# Study Guide: A Nanobody Against a Deinococcus MPN Domain

The target is an MPN domain-containing protein from Deinococcus; the sequence below may be only one domain of it. MPN domains form a family best known for enzymes that remove ubiquitin-like tags.

Target sequence: MILRIPEVLWKELWSHAFRDAPRECVGLLAGNGNLVQAVYPLINVAHDPTRQYFADPQRLVRAMKVMQSEGMELLGIYHSHPNGPSVPSMTDVRNAEYDVPYLILNLRDAEVGAYLLPSKEQVDVQVA

The binder is a nanobody of 119 residues, numbered sequentially along the chain.

Starting binder sequence: QVQLQESGGGLVQSGGSLRLSCAASRNILNFFALGWYRQAPGNQRELVASILDDGGTKYVDSVKGRFTISRDIAENTVYLQMNSLNPEDTAVYYCKGVILSSSGIRAYWGKGTQVTVSS

Here is the predicted structure of the unmutated complex.
């Protein structure tokens, strides 16, 4: 499986992650097929946001509604690890609710990992 | 090849100040992000401060109000001014640069400079 992200959206993803550091960021990737067409940054409202993420439910619902109204579907969920690693935590696996790639932006090492959860099957990410 | 070279580390008494410098081998405006990480013995390398391509700065809570990141574009250098140092700031400090392009994202690290704060 390959997820394609246009360069302008790729920059938007990393900009969100670096602006939120040292807090973890969280957001949604939307589009059609395997091509991302929009990024929906969300607000991390976790109790310990430097080590966890929990998307603000009101912003999540709003983003899903906008996505549907624009004829797009959810293609991925992203969050960041300001100090690494590029792999999902046990908490990430336990809390995964969507059957789409989960992207982990490792700010320390400048790496991205993408996984289907809970299986941890890797997904390839291409910058278009 | 991108190279980053730190200087300015050393031994300082608690309450003292140091200024770290990071000289870059290319125009610092070409970096998406520049910053400082530190690693104390037995710990992982952790973010201290960063400056983004738009000039925005970020700090971890433990250094806010004491440390200032800045850059001098003409000198191709990033600085970390460290004031009110305490022994818990003792670490190797690393300059990091991030380049974001159509081929992906890549981090470049300096070799590190030791900062030791005595009580």
């Amino acid at each position: 499986m390959i997820l394609r992200i246009p360069e302008v959206l790729w920059k938007e993803l990393w900009s969100h992650a670096f602006r939120d550091a040292p807090r973890e960021c969280v957001g949604l990737l939307a589009g059609n097929g395997n091509l991302v067409q929009a990024v929906y940054p969300l607000i991390n409202v976790a109790h310990d946001p430097t080590r966890q993420y929990f998307a603000d439910p009101q912003r999540l619902v709003r983003a899903m509604k906008v996505m549907q109204s624009e004829g797009m579907e959810l293609l991925g969920i992203y969050h960041s690890h300001p100090n690494g690693p590029s792999v999902p935590s046990m908490t990430d696996v336990r809390n995964a609710e969507y059957d789409v790639p989960y992207l982990i932006l490792n700010l320390r090492d400048a790496e991205v990992g993408a996984y289907l959860l809970p299986s941890k099957e890797q997904v390839d990410v291409q910058v278009a | 090849q991108v190279q980053l070279q730190e200087s300015g580390g050393g031994l300082v008494q608690s309450g003292g100040s140091l200024r770290l410098s990071c000289a870059a081998s290319r125009n610092i405006l070409n970096f998406f992000a520049l910053g400082w990480y530190r690693q104390a013995p037995g710990n992982q390398r952790e973010l201290v401060a960063s400056i983004l391509d738009d000039g925005g700065t970020k700090y971890v809570d433990s250094v806010k109000g004491r440390f200032t990141i800045s850059r001098d574009i003409a000198e191709n250098t990033v600085y970390l001014q460290m004031n009110s140092l305490n022994p818990e700031d003792t670490a190797v400090y690393y300059c990091k640069g991030v380049i974001l392009s159509s081929s992906g994202i890549r981090a470049y690290w300096g070799k590190g400079t030791q900062v030791t704060v005595s009580s």

All structures and binding outcomes here come from a prediction model, not from laboratory measurement.

The site combines helix residues (E7, W10, K11, W14, S15, F18, R19), strand residues (A110, V127) and loop residues (A21, P22, P82, N83, L107, R108, D109). It is therefore largely greasy and aromatic, with positive charge at K11, R19 and R108. In the starting model, binder CDR1 and CDR2 cover F18 and R19, while CDR3 reaches W10, K11 and W14.

Each trial changes the reference, meaning the best design so far. A replacement that improves the prediction becomes part of the next reference.

## Trial 1

Problem: Binder A107, late in CDR3, lies close to target R108, D109 and A110 but makes only slight contact. What is the expected effect of A107→D on binding?

Solution: It is expected to diminish binding by a large margin, so the starting design remains the reference. The model finds no reliable placement for D107, so there are no new contacts to compare. A likely reason is that a larger, negatively charged side chain is poorly tolerated so near the acidic D109.

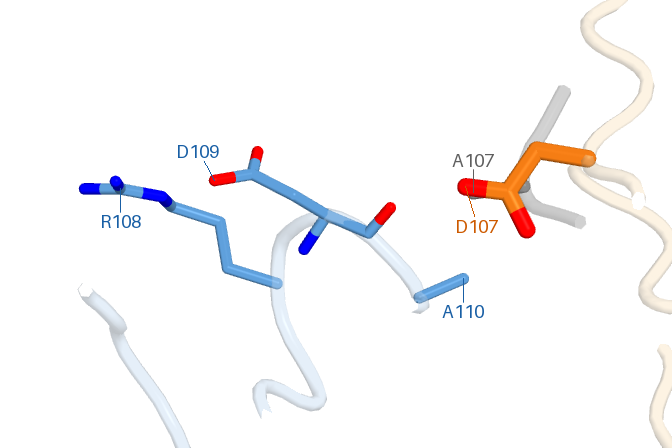
Close-up of A107→D, with the old side chain in gray, the new one in orange and target residues R108, D109 and A110 in blue. These views use one predicted model apiece and draw its polar contacts as dashes; a bond that most other predictions lack is treated as absent in the text.

## Trial 2

Problem: Binder L100, in CDR3, rests against target W10, K11 and W14. Does the L100→F variant gain or lose affinity compared with the reference?

Solution: It is predicted to gain affinity, by a large margin, and becomes the reference. F100 keeps its packing on K11 and W14 but gives up W10. Elsewhere, binder Y37 gains a hydrogen bond to the backbone of target P82 and E46 packs against N83, while F32 loses W14. The gain probably reflects an aromatic ring suiting the aromatic surface of W14.

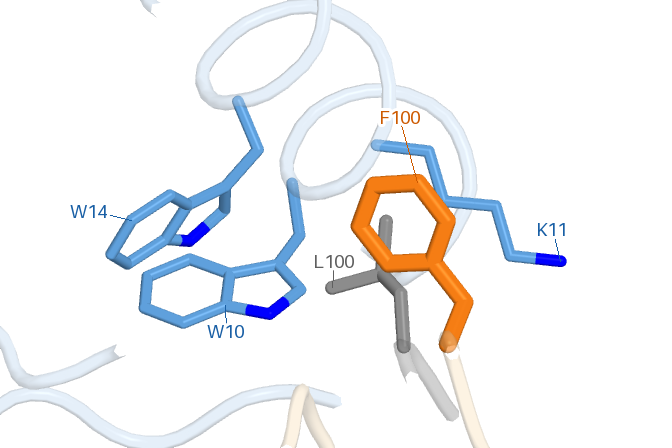
Close-up of L100→F with target residues W10, K11 and W14.

## Trial 3

Problem: Binder S102, in CDR3, only grazes target E7. In terms of binding, is S102→G an improvement or a regression over the reference?

Solution: An improvement, according to the prediction, and the new reference. G102 still only grazes E7, so the local contacts do not account for the gain. The visible change is in CDR2, where binder D53 forms a salt bridge with target R19. That pairing of opposite charges may contribute, though its link to position 102 is unclear.

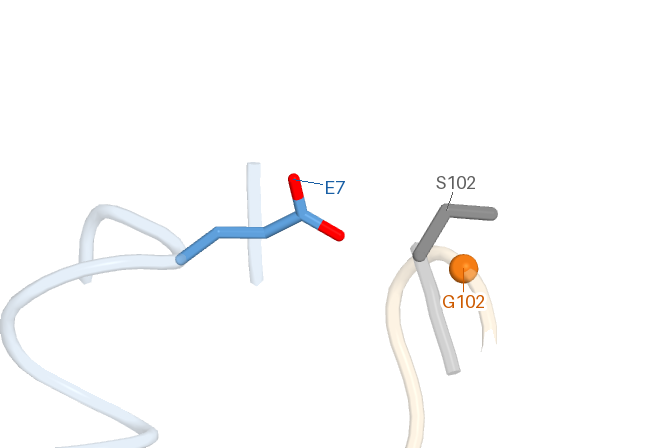
Close-up of S102→G with target residue E7.

## Trial 4

Problem: Binder S103, next along CDR3, lightly touches target E7, W10 and V127. What is the expected effect of S103→P on binding?

Solution: It is expected to have essentially no effect, and the reference stays. This is despite new contacts: the backbone of P103 hydrogen-bonds to W10, and its side chain packs on V127. Proline's nonpolar ring plausibly suits V127, but the predicted ranking does not reward it here.

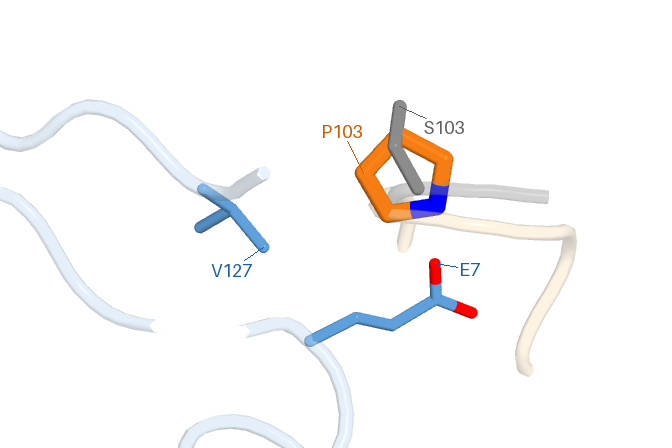
Close-up of S103→P with target residues E7 and V127.

## Trial 5

Problem: Three replacements arrive together: L52→M and K58→R in CDR2, and G102→E in CDR3. L52 packs on target F18 and R19; K58 packs on R19 and hydrogen-bonds to its backbone; G102 grazes E7. Does the triple variant gain or lose affinity?

Solution: It is predicted to lose affinity, and the reference stays. M52 and R58 reproduce the contacts of the residues they replace, whereas E102 has no steady contact. F32 regains W14 and F100 regains W10, but binder D53 and D54 both lose salt bridges with R19. Repulsion between E102 and the nearby acidic E7 may play a part, but the trial cannot assign blame to any one replacement.

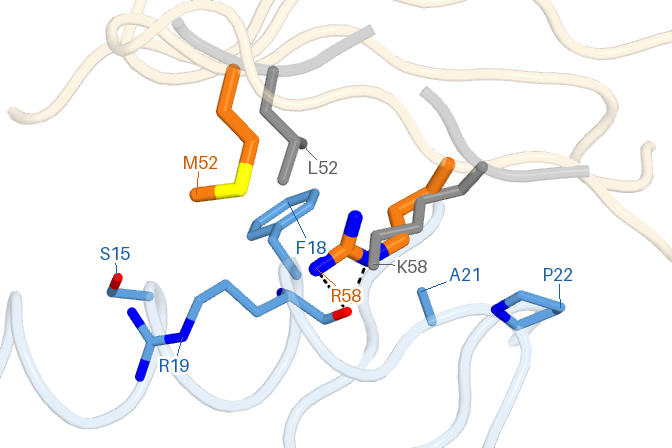
Close-up of K58→R and L52→M with target residues S15, F18, R19, A21 and P22.

## Trial 6

Problem: Binder L52, in CDR2, packs on target F18 and R19. Is L52→D alone an improvement or a regression?

Solution: A regression, and a large one by prediction; the reference stays. The model settles on no dependable pose, so the fate of each contact is unknown. The probable cause is that a charged side chain is a poor substitute for leucine against the greasy F18.

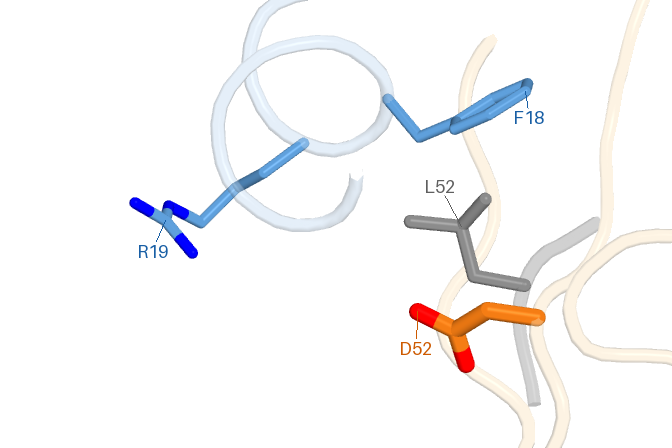
Close-up of L52→D with target residues F18 and R19.

## Trial 7

Problem: Binder K58, in CDR2, packs on target R19 and hydrogen-bonds to its backbone. What is the expected effect of K58→N?

Solution: It is expected to enhance binding, and the variant becomes the reference. The N58 side chain hydrogen-bonds to the backbone of F18 and A21 and packs on A21, in place of the contacts with R19. The D53 salt bridge with R19 disappears, yet the prediction still improves. One likely benefit is removing a positive charge from beside the positively charged R19.

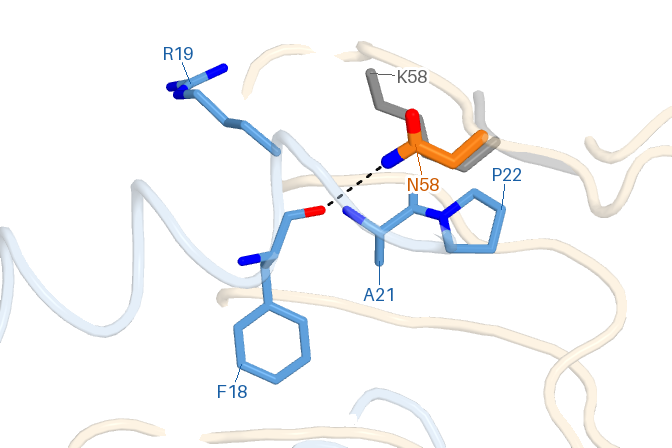
Close-up of K58→N with target residues F18, R19, A21 and P22.

## Trial 8

Problem: Binder S103, in CDR3, now packs on target V127. Does S103→G gain or lose affinity?

Solution: Neither; predicted affinity is conserved, and the reference stays. G103 has no side chain to pack on V127 and makes only slight contact with E7, W10 and V127. The serine's small contact was probably worth little.

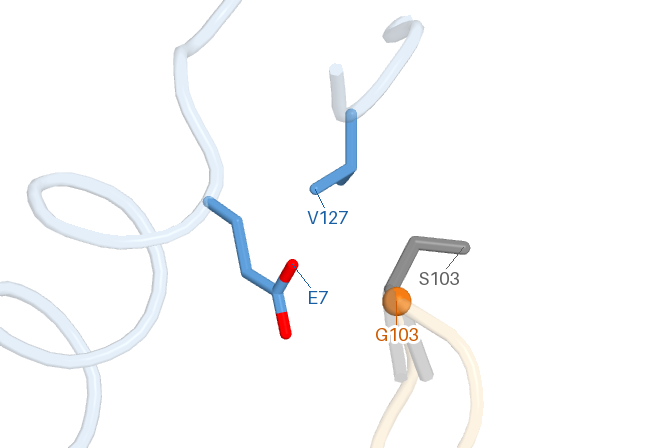
Close-up of S103→G with target residues E7 and V127.

## Trial 9

Problem: Binder G102, in CDR3, skims target E7. In terms of binding, is G102→T an improvement or a regression?

Solution: Neither; it is predicted to perform on par, and the reference stays. T102 holds no steady contact with the target. Nearby, F100 gains packing on W10 while S103 loses V127, an exchange that may roughly balance out.

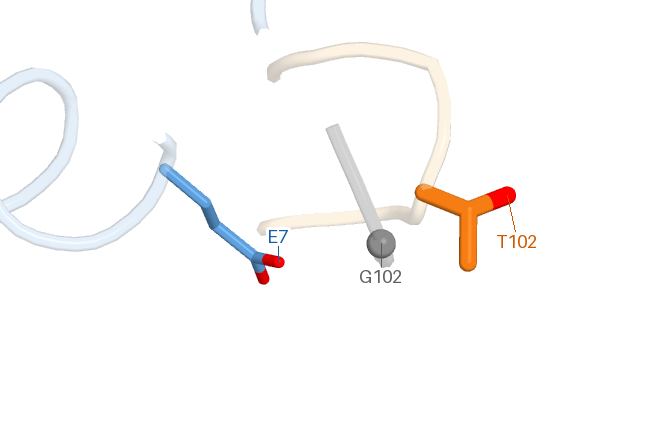
Close-up of G102→T with target residue E7.

## Trial 10

Problem: Three replacements are combined: G56→L in CDR2, and S103→P and G104→T in CDR3. G56 and G104 have no steady target contact; S103 packs on V127. What is the expected effect on binding?

Solution: The combination is expected to enhance binding and becomes the reference. L56 now packs on target R19. P103 packs on V127 and adds a backbone hydrogen bond to W10, while T104 still touches nothing steadily. N58 also gains a hydrogen bond to the backbone of R19. Leucine's added nonpolar surface may help, since S103→P alone was neutral on an earlier reference, but no trial isolates G56→L or G104→T.

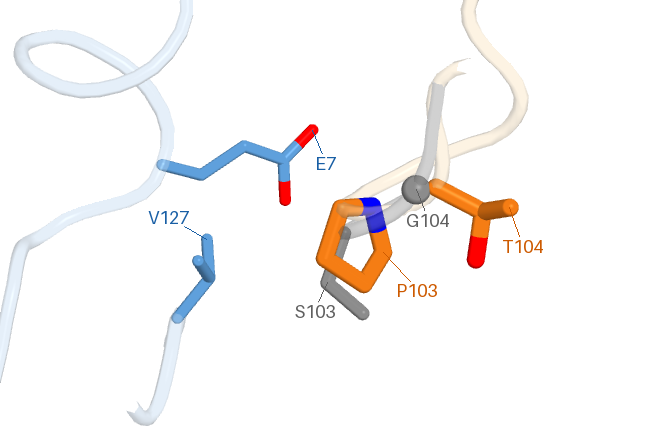
Close-up of S103→P and G104→T with target residues E7 and V127.

## Trial 11

Problem: Binder Y59, at the end of CDR2, makes slight contact with target P22. Does Y59→F gain or lose affinity?

Solution: Neither; affinity is predicted to hold steady, and the reference stays. F59 touches P22 just as lightly, and Y37 gains a hydrogen bond to the backbone of P82. The lost hydroxyl had no steady bond to the target, which fits the flat result.

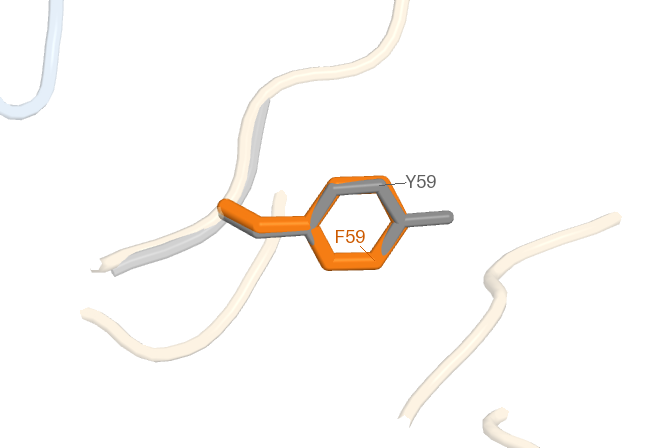
Close-up of Y59→F, where no target residue is close enough to be drawn.

## Trial 12

Problem: Binder A33, in CDR1, packs on target F18. Is A33→V an improvement or a regression?

Solution: Neither; the prediction puts it on par, and the reference stays. V33 packs on the same F18. Both side chains are small and nonpolar, so the extra bulk apparently adds little.

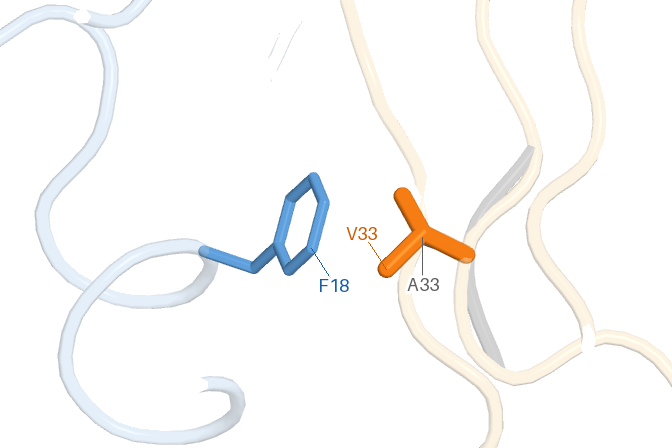
Close-up of A33→V with target residue F18.

## Trial 13

Problem: Binder F32, in CDR1, packs on target W14, S15 and F18. What is the expected effect of F32→Y?

Solution: It is expected to have no clear effect, and the reference stays. Y32 gains a hydrogen bond to S15 and keeps S15 and F18, but loses W14. Elsewhere, Y37 bonds to the backbone of P82 and I105 packs on F18. The added polar contact probably just offsets the lost aromatic one.

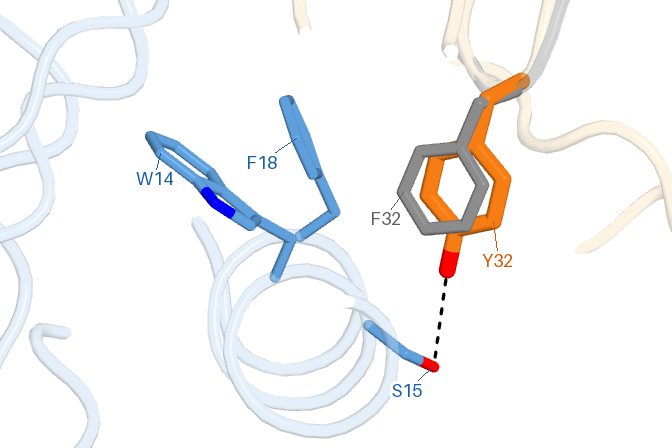
Close-up of F32→Y with target residues W14, S15 and F18.

## Trial 14

Problem: L52→D returns, now on a reference carrying N58, L56, P103 and T104. L52 still packs on target F18 and R19. Does the variant gain or lose affinity?

Solution: It is predicted to lose affinity, though less drastically than in Trial 6, and the reference stays. This time there is a pose to inspect: D52 forms a salt bridge with R19 but no longer packs on F18, and K96 loses its hydrogen bond to the backbone of R108. The new charge pair seemingly does not repay the lost greasy contact.

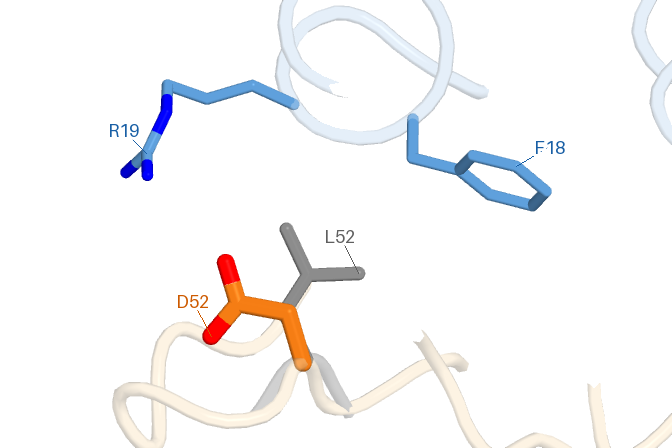
Close-up of L52→D with target residues F18 and R19.

## Trial 15

Problem: Binder D54, in CDR2, forms a salt bridge with target R19. Is D54→S an improvement or a regression?

Solution: Neither; it is predicted to perform on par, and the reference stays. S54 has no steady contact with the target, so the salt bridge is simply gone. Its contribution is probably small in this setting, perhaps because other residues also engage R19.

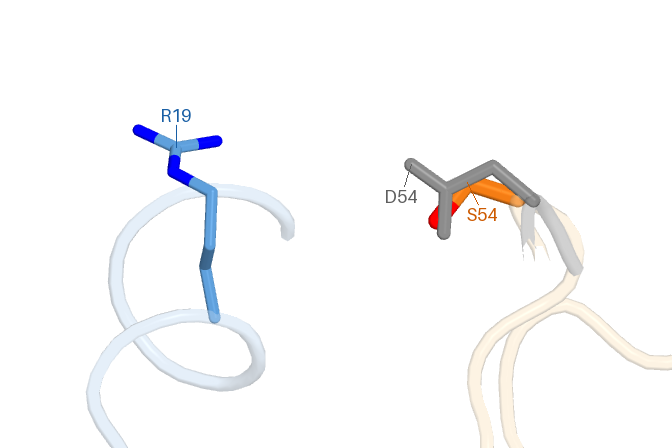
Close-up of D54→S with target residue R19.

## Trial 16

Problem: Binder V98, in CDR3, packs on target F18. What is the expected effect of V98→I?

Solution: It is expected to leave binding unchanged, and the reference stays. I98 packs on F18 as before, and Y37 gains a hydrogen bond to the backbone of P82. The two side chains are so alike in character that a flat result is unsurprising.

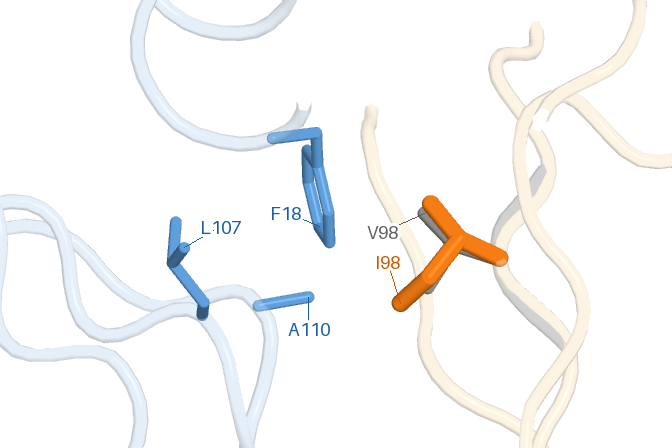
Close-up of V98→I with target residues F18, L107 and A110.

## The Final Design

The best design is the reference set in Trial 10. It carries L100→F, S102→G, K58→N, G56→L, S103→P and G104→T, and is predicted to bind far better than the starting design.

Final binder sequence: QVQLQESGGGLVQSGGSLRLSCAASRNILNFFALGWYRQAPGNQRELVASILDDGLTNYVDSVKGRFTISRDIAENTVYLQMNSLNPEDTAVYYCKGVIFSGPTIRAYWGKGTQVTVSS

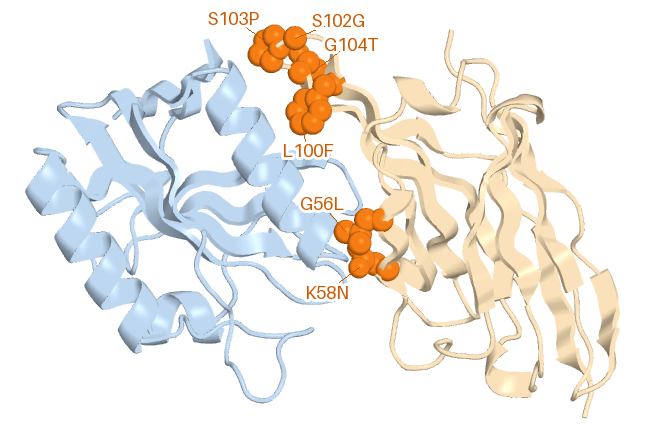
The whole final complex, with the target in pale blue, the binder in pale orange and the side chains that differ from the start as orange spheres.

## What This Target Wants From a Binder

The predictions favor a greasy core over target F18 and W14. Position 100 wants an aromatic side chain: phenylalanine far outranks leucine. Position 52 wants a nonpolar one, since aspartate fails on both references tried. Positions 33 and 98 accept small or branched nonpolar residues, and position 32 accepts either phenylalanine or tyrosine.

Around R19, position 58 favors asparagine, whose side chain bonds to the target backbone, over lysine. Leucine at 56 is promising but was tested only in company. A salt bridge from position 54 appears dispensable.

At position 102, glycine outranks serine, and threonine matches glycine; glutamate is doubtful, having appeared only within a losing trio. Position 103 tolerates serine, glycine or proline. Above all, the predictions advise against an acidic residue at 107 or 52.